Client: The target is the phosphocarrier protein HPr from Pseudomonadota: MIKKKLTITNQLGLHARASMKLHDLANRFESRVNIQTSTTCIDAKDILEIMSLAASKGSDITLTCDGPDEKSAINDISRLIENKFDEE

The starting antibody Fv, numbered sequentially along each chain, is: VH: EVQLVESGGGLVQPGGSLRLSCAASGFTLSKTFIHWVRQAPGKGLEWVASILPLASFTSYADSVKGRFTISADTSKNTAYLQMNSLRAEDTAVYYCARDIIKGKKKGRLLGFGYWGQGTLVTVSS VL: DIQMTQSPSSLSASVGDRVTITCRASQSVYINQLAWYQQKPGKAPKLLIYSASTLQSGVPSRFSGSRSGTDFTLTISSLQPEDFATYYCQQYDAVSSYTFGQGTKVELK

Backbone model:
Amino acid sequence: MIKKKLTITNQLGLHARASMKLHDLANRFESRVNIQTSTTCIDAKDILEIMSLAASKGSDITLTCDGPDEKSAINDISRLIENKFDEE
Amino acid sequence: EVQLVESGGGLVQPGGSLRLSCAASGFTLSKTFIHWVRQAPGKGLEWVASILPLASFTSYADSVKGRFTISADTSKNTAYLQMNSLRAEDTAVYYCARDIIKGKKKGRLLGFGYWGQGTLVTVSS
Amino acid sequence: DIQMTQSPSSLSASVGDRVTITCRASQSVYINQLAWYQQKPGKAPKLLIYSASTLQSGVPSRFSGSRSGTDFTLTISSLQPEDFATYYCQQYDAVSSYTFGQGTKVELK
Repeated sequence: MIKKKLTITNQLGLHARASMKLHDLANRFESRVNIQTSTTCIDAKDILEIMSLAASKGSDITLTCDGPDEKSAINDISRLIENKFDEE
Repeated sequence: EVQLVESGGGLVQPGGSLRLSCAASGFTLSKTFIHWVRQAPGKGLEWVASILPLASFTSYADSVKGRFTISADTSKNTAYLQMNSLRAEDTAVYYCARDIIKGKKKGRLLGFGYWGQGTLVTVSS
Repeated sequence: DIQMTQSPSSLSASVGDRVTITCRASQSVYINQLAWYQQKPGKAPKLLIYSASTLQSGVPSRFSGSRSGTDFTLTISSLQPEDFATYYCQQYDAVSSYTFGQGTKVELK
């Protein structure tokens, strides 16, 4: 299990398209993928749970990946988020 | 019991329009992906469009972008495919489909486990 | 985008045969969302397997799925009369794409 703290920096945050990009990438891995805020922990393989976060620009999150491909998962997913979901 | 029922297929001339309906029962359509998949006679399956009404999310195959519009009326628990500028190559049986749900996680996209019976669209002069 | 190449396009087999159908992704290192469908003439497709290897509820255990790199395999361990049908693989890739293989028709020899 690997954890990484990240900040949402894209202008629109986890809006529908960004949430779908996260969902699609998370589903390419066998590992469990969770995103945690101060109040909520969600399954990044479930688009409805991602949307429920309503994470805006400036939100702090903790990404957790746990499984046989956890190193690849944490690296690729954190890169998507750090690259502002390739929107900017 | 989950059911999907397509309607609105028929014969239409090239350049014409047709609206397909997918009436859902046994689940709340607004919180699920609904997909349209078509199959030309004697051919394979082709994904056409998807909608997640709660997120206002839609996506389309390149072959139909700009001509087809997927939508939903949540008060009627029904999805629609508006098909404009129809071409002969749009001739197909059109299915609506929904993903399976595993436990309480309704937003997982695992596979199209529920399909309607299909409705035939024929585009011919 | 990812192309799914399904092989063979058709095969003839007898009841009791072991049947293997292969679906290959054109590229992609991470393909975990692959489904297999069975379709009989005049009917909607039926989901057999999701997540490459997980059997859908109500599907007989003679069906199995496996993955080796970009190659995905559907196996029917002992073909039954009701298994003569067309089989499709499907891969979820990116926000806007759901790609089906071309299909494999399994016919009675």

Consultant: However plausible they seem, all the structures and binding effects here are computed, not measured.

Client: Describe the predicted binding consequence of H:Gly107Pro with L:Tyr30Ile.

Consultant: Decline, and a large one. H:Gly107, in heavy-chain CDR3, makes backbone hydrogen bonds to the target's Asp46 and Ile47 (target residues carry no prefix). Proline lacks an amide hydrogen and restricts the backbone, which could break that pairing. L:Tyr30, in light-chain CDR1, rests against Arg28, Phe29 and Ser72 and hydrogen-bonds to Asp76, a bond isoleucine's side chain cannot make. The mutant has no reliable modelled placement, so either change could be responsible.

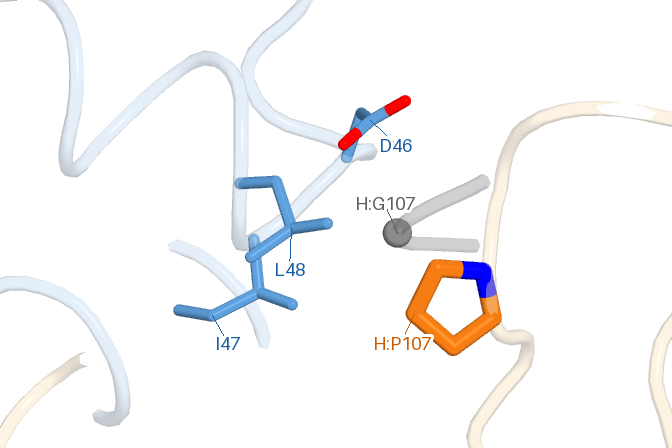
H:Gly107Pro near Asp46, Ile47 and Leu48, with the old side chain gray, the new one orange and target residues blue. In every panel, a dashed line is a polar contact in that particular model; the text goes by what most predictions agree on, which may be fewer bonds.

Client: Say we engineer in H:Phe33Glu, H:Leu52Val and L:Tyr30Glu. Gain, loss, or no real change?

Consultant: A large predicted loss, again without a dependable pose. H:Phe33 in CDR1 covers Met20 and Ile47, and H:Leu52 in CDR2 also meets Ile47. Putting a charge on this hydrophobic patch while shortening its neighbour probably costs packing, and L:Glu30 gives up the tyrosine ring too.

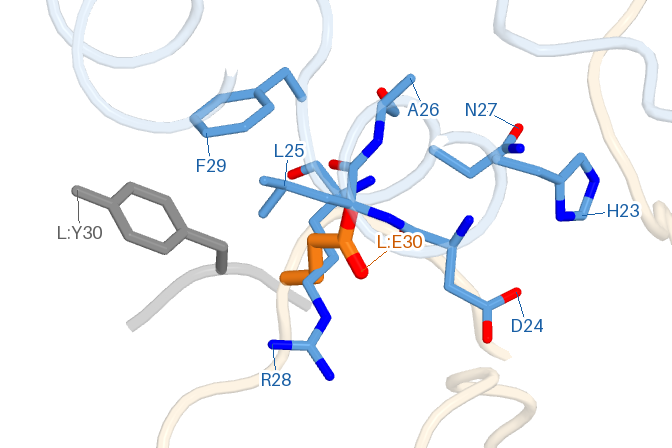
L:Tyr30Glu near Asn27, Arg28 and Phe29, with the mutant laid onto the earlier design's pose.

Client: Tell me what H:Leu52Phe with L:Asp93Tyr does to affinity.

Consultant: Raises it, by prediction. H:Phe52 meets Leu48 where leucine met Ile47. In light-chain CDR3, L:Tyr93 lies against Arg28, replacing the aspartate's salt bridge, while L:Tyr30 loses Phe29. An aromatic ring can suit arginine's flat, charged end, and exposed salt bridges often contribute little, though this pair doesn't show which change helps. Both carry forward in the current lead.

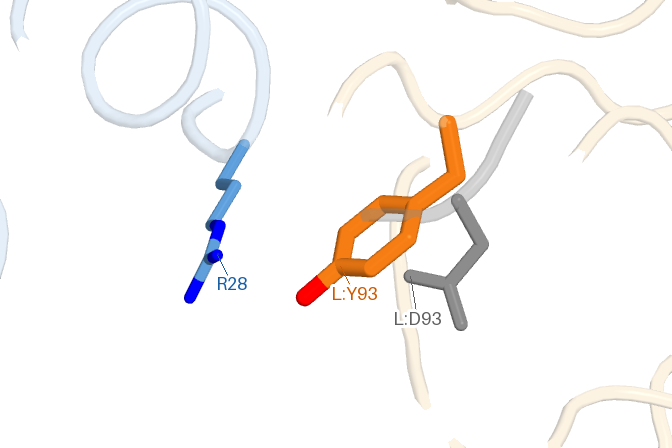
L:Asp93Tyr beside Arg28, with the old binder laid onto the new pose.

Client: What do H:Gly107Arg and L:Tyr30Arg do to the strength of the complex?

Consultant: Weaken it, in the prediction. H:Arg107 keeps the backbone bond to Asp46 and lies against Ile47 and Leu48, but loses the backbone pairing with Ile47. L:Arg30 only grazes the target, as the tyrosine does in the current lead. The H:Lys105 salt bridge to Asp43 and the L:Gln33 hydrogen bond to Asn27 also go. Glycine may be what lets the heavy-chain loop sit close.

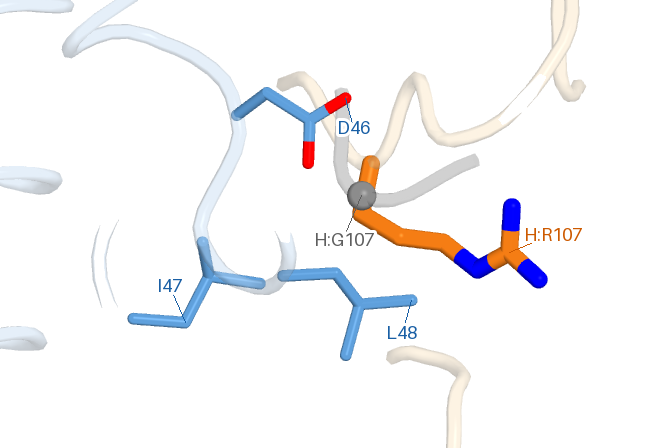
H:Gly107Arg beside Asp46, Ile47 and Leu48.

Client: Classify predicted binding with H:Leu54Ile and L:Tyr30Phe as increased, decreased, or unchanged.

Consultant: Decreased. H:Leu54 has no consistent contact in the current lead, and isoleucine merely skims Leu48 and Met51. Position L:30 trades a faint touch on Arg28 for one on Glu30. Elsewhere, H:Leu109 gains Asn27 and L:Ala94 loses Asp24. These small differences don't clearly explain the decline.

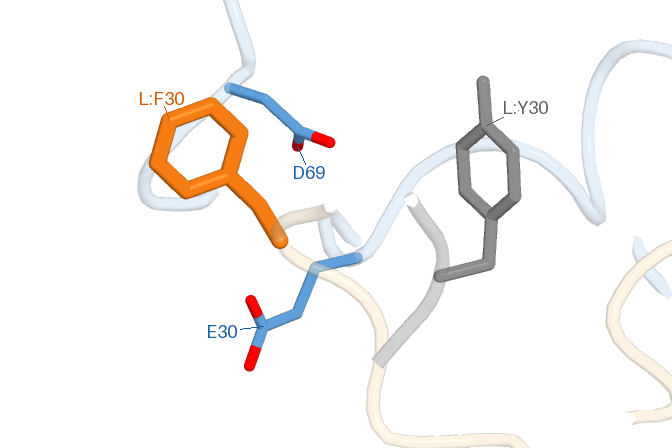
L:Tyr30Phe near Glu30 and Asp69, with the old binder laid onto the new pose.

Client: Should I expect H:Lys106Leu, L:Ile31Ser and L:Ala94Gly to boost binding?

Consultant: Yes, a boost is predicted. H:Lys106 only brushes Asp46 and Leu48, whereas leucine makes a backbone hydrogen bond to Asp46 and nestles against Leu48, a fitting hydrophobic partner. L:Ser31 sits lightly by Asn27 and Arg28 instead of Glu30, and L:Gly94 loosens alanine's contact with Asp24. The smaller residues may let the loops settle, since H:Leu109 gains Asn27 and L:Tyr30 gains Asp69. The credit can't be divided, and all three join the current lead.

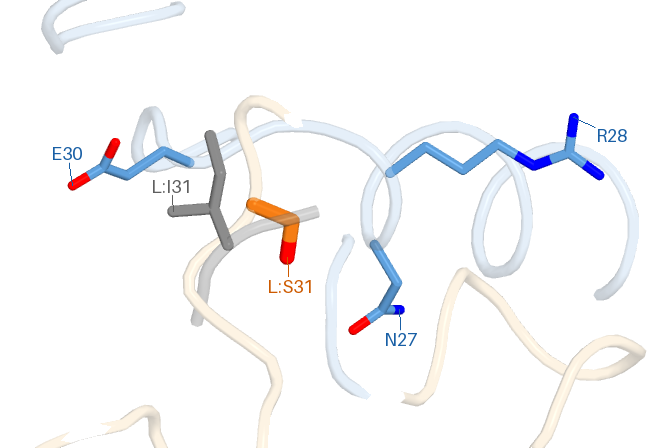
L:Ile31Ser near Asn27, Arg28 and Glu30.

Client: What is the predicted consequence of L:Tyr93Glu?

Consultant: Decline, a steep one. Glutamate still lies against Arg28, but forms no salt bridge despite its opposite charge. This change stands alone, so it shows that the tyrosine matters. I infer that a broad ring serves better here than an acid, which also fits the earlier move away from aspartate.

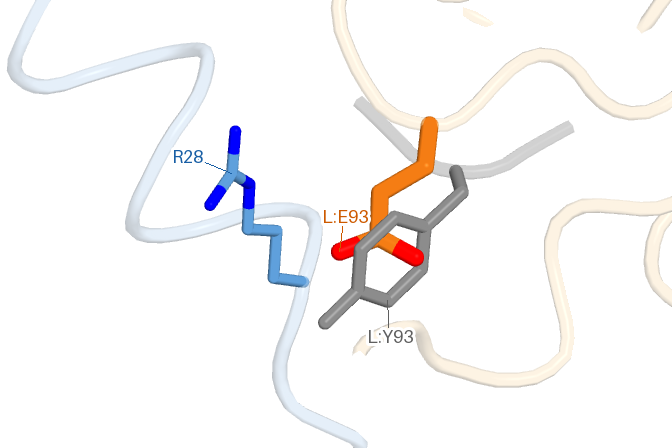
L:Tyr93Glu beside Arg28.

Client: Say we introduce H:Leu106Arg, H:Leu109Ile and L:Tyr92Asn. Gain, loss, or no real change?

Consultant: A predicted loss. H:Arg106 gives up leucine's backbone bond to Asp46 and its snug contact with Leu48. H:Ile109 no longer holds His23 and Asn27, perhaps because it branches closer to the backbone. Neither residue at L:92 steadily meets the target. The binder shifts, and H:Phe33 leaves Met20 and His23 for Leu48.

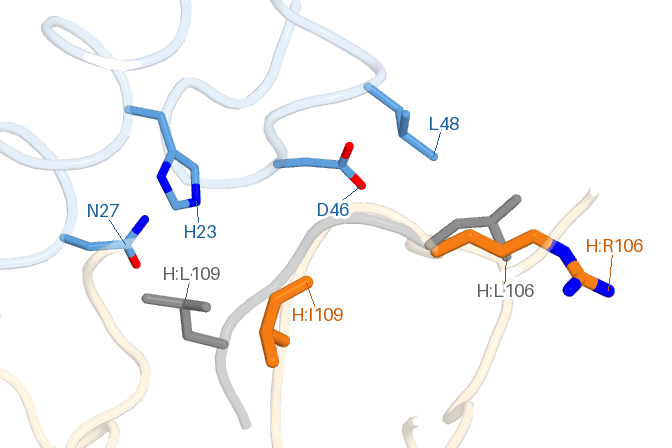
H:Leu106Arg and H:Leu109Ile with His23, Asn27, Asp46 and Leu48.

Client: What happens to affinity with H:Phe57Leu, H:Leu109Ala and L:Gln33Glu?

Consultant: It falls sharply in the prediction. H:Leu57 keeps Met20 and adds Ile47 and Met51, but H:Ala109 loses His23 and Asn27, and L:Glu33 loses glutamine's hydrogen bond to Asn27. H:Phe33 also comes away from Met20, His23 and Ile47. New polar bonds from the light chain apparently cannot make up for the lost central packing.

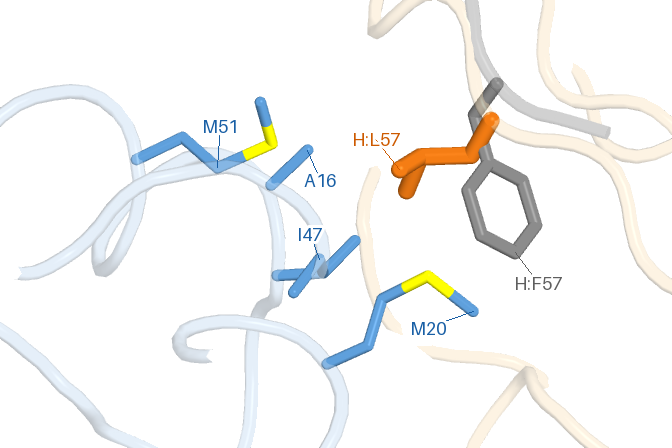
H:Phe57Leu among Ala16, Met20, Ile47 and Met51, with the old binder laid onto the new pose.

Client: How do H:Phe52Met and L:Tyr30Phe affect the strength of the complex?

Consultant: They are predicted to weaken it. In the current lead, H:Phe52 spans Met20, Ile47 and Leu48, and the slimmer methionine misses Met20. Without its hydroxyl, L:Phe30 has only a glancing contact with Asp69, which tyrosine rests against. Either loss could matter.

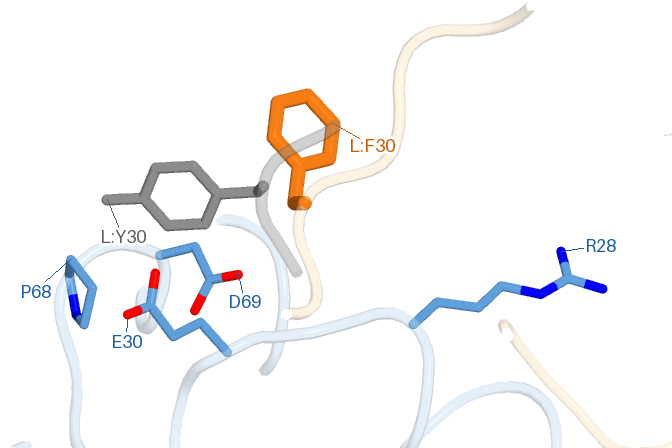
L:Tyr30Phe near Arg28, Glu30, Pro68 and Asp69.

Client: With H:Ser56Asp, is predicted binding increased, decreased, or unchanged?

Consultant: Increased. Neither serine nor aspartate at this CDR2 position makes steady contact with the target. Elsewhere, framework residue L:Arg67 gains a salt bridge to Glu30 and L:Ser96 a hydrogen bond to Arg28, while H:Phe33 loses Ile47 and H:Leu106 loses Leu48. The effect is presumably indirect, and the contacts don't reveal how it arises. This mutant becomes the current lead.

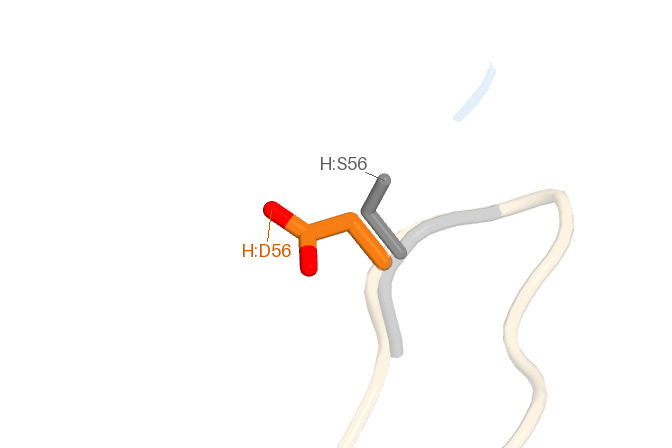
H:Ser56Asp, with no target residue close enough to be drawn.

Client: Should I expect a boost from H:Lys31Arg with L:Asn32Val?

Consultant: No, expect about the same binding. H:Arg31 settles against Leu48, which lysine only skims, and H:Phe33 regains Ile47. L:Val32 stays against Glu30 but cannot make asparagine's hydrogen bond, and L:Gln33 loses its packing with Asn27. The gains and losses may cancel. The current lead stays.

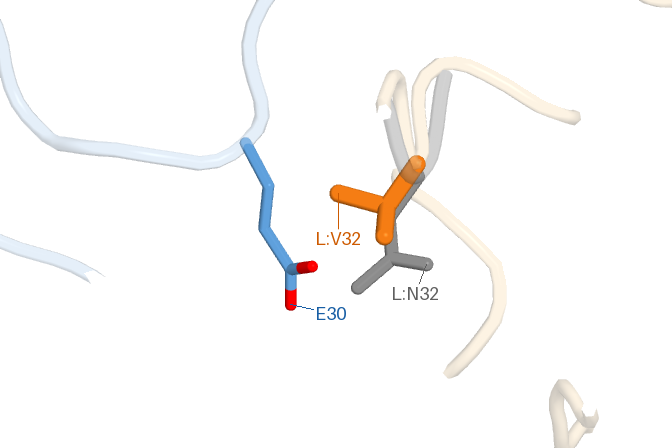
L:Asn32Val beside Glu30.

Client: Give me a word for the predicted effect of L:Asn32Leu with L:Ser96Glu.

Consultant: Decline, by a wide margin. L:Leu32 loses Glu30 and just brushes Arg28. L:Glu96 swaps serine's hydrogen bond to Arg28 for salt bridges with Arg17 and Lys21. The binder shifts, parting H:Phe33 from His23, H:Leu54 from Met51 and H:Lys105 from Glu49. The new charge pairs may pull it out of a better overall fit.

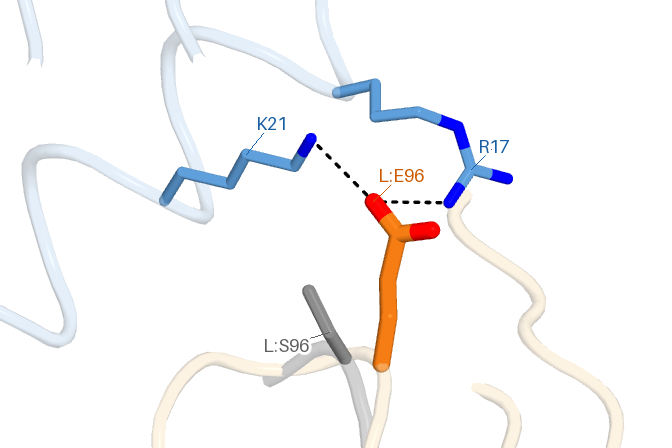
L:Ser96Glu with Arg17 and Lys21, with the old binder laid onto the new pose.

Client: Say we make L:Ser31Asp. Gain, loss, or no real change?

Consultant: A large predicted loss. In the current lead, serine tucks against Arg28 and Phe29. Aspartate sits against Glu30 instead, the L:Arg67 salt bridge to Glu30 disappears, and L:Gln33 loses its packing with Asn27. With no other change present, repulsion between the two acids is a likely cause.

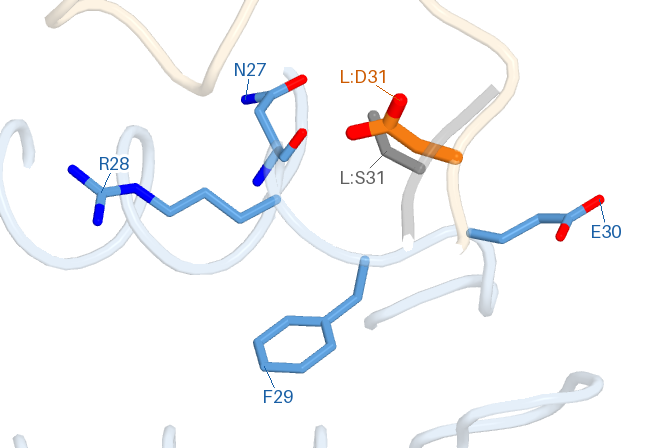
L:Ser31Asp near Asn27, Arg28, Phe29 and Glu30.

Client: Tell me what H:Leu109Ile, L:Tyr93Arg and L:Gly94Asp do to affinity.

Consultant: They lower it greatly in the prediction, leaving no trustworthy pose. L:Arg93 would put a positive charge where tyrosine meets Arg28, L:Asp94 would add an acid near Asp24, and H:Ile109 replaces the leucine resting on His23. Each is a plausible cause.

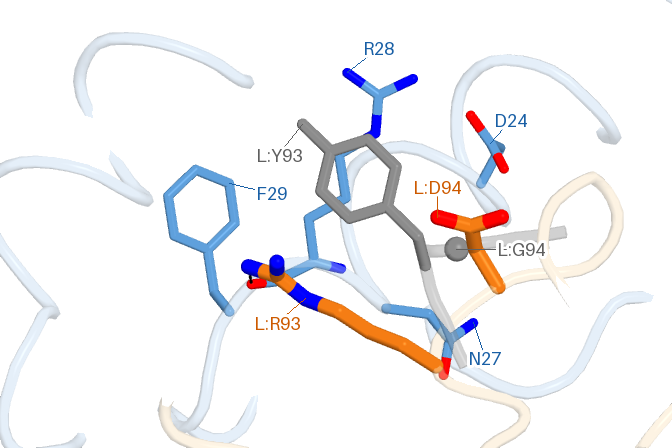
L:Tyr93Arg and L:Gly94Asp near Asp24, Asn27, Arg28 and Phe29.

Client: What do H:Phe52Leu and H:Leu54Phe do to the strength of the complex?

Consultant: Weaken it greatly, as modelled. H:Leu52 loses Met20 and only grazes Ile47, while H:Phe54 meets Leu48 in place of Met51. H:Phe33 also loses His23, and L:Ser96 its bond to Arg28. Moving the ring along the loop apparently doesn't replace it at H:52, consistent with the earlier mutants there.

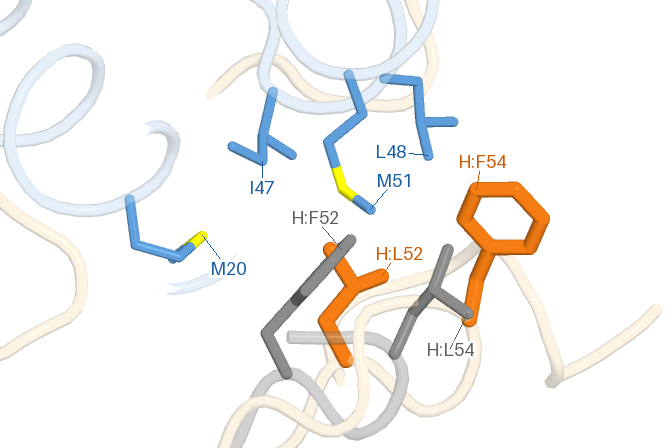
H:Phe52Leu and H:Leu54Phe among Met20, Ile47, Leu48 and Met51.

Client: Which design comes out best overall?

Consultant: The current lead, carrying H:Leu52Phe, H:Ser56Asp, H:Lys106Leu, L:Ile31Ser, L:Asp93Tyr and L:Ala94Gly. It is predicted to bind far better than the starting design, with a confidently modelled interface. Its sequence is: VH: EVQLVESGGGLVQPGGSLRLSCAASGFTLSKTFIHWVRQAPGKGLEWVASIFPLADFTSYADSVKGRFTISADTSKNTAYLQMNSLRAEDTAVYYCARDIIKGKKLGRLLGFGYWGQGTLVTVSS VL: DIQMTQSPSSLSASVGDRVTITCRASQSVYSNQLAWYQQKPGKAPKLLIYSASTLQSGVPSRFSGSRSGTDFTLTISSLQPEDFATYYCQQYYGVSSYTFGQGTKVELK

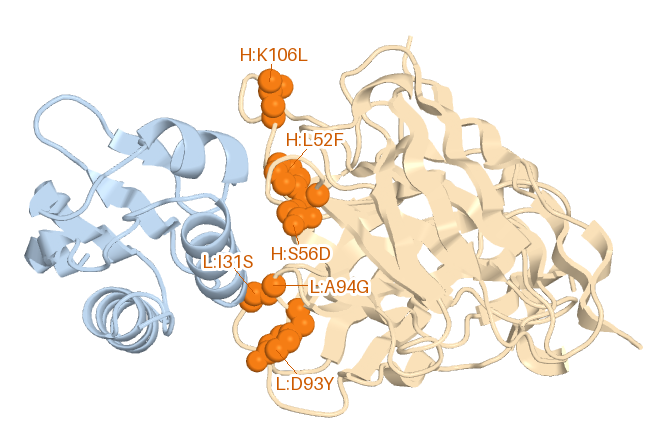
The whole final complex, with the target pale blue, the binder pale orange and side chains that differ from the start as orange spheres.

Client: What does this target want from a binder?

Consultant: The predictions favor hydrophobic cover for Met20, His23, Ile47 and Met51, supplied by phenylalanines at H:33, H:52 and H:57 and leucines at H:54 and H:109. They favor backbone bonds to Asp46 and Ile47 from a loop bearing H:Leu106 and H:Gly107, flanked by H:Lys105 and H:Arg108, whose positive charges pair with Asp43 and, for the lysine, Glu49. Aspartate at H:56 helps without a direct contact.

In the light chain, they favor an aromatic L:Tyr93 against Arg28, small uncharged residues at L:31 and L:94, and L:Val95 against Met20 and Asp24. Polar partners complete the edge: L:Gln33 for Asn27, L:Ser96 for Arg28, and L:Arg67 and the apparently replaceable L:Asn32 for Glu30.

The clearest things to avoid are acids at L:31 and L:93, each strongly disfavored on its own. Every mutant replacing H:Gly107, H:Leu109, H:Phe52 or L:Tyr30 also fares worse, though always alongside other changes. A new salt bridge is no assurance of better predicted binding when the central packing is disturbed.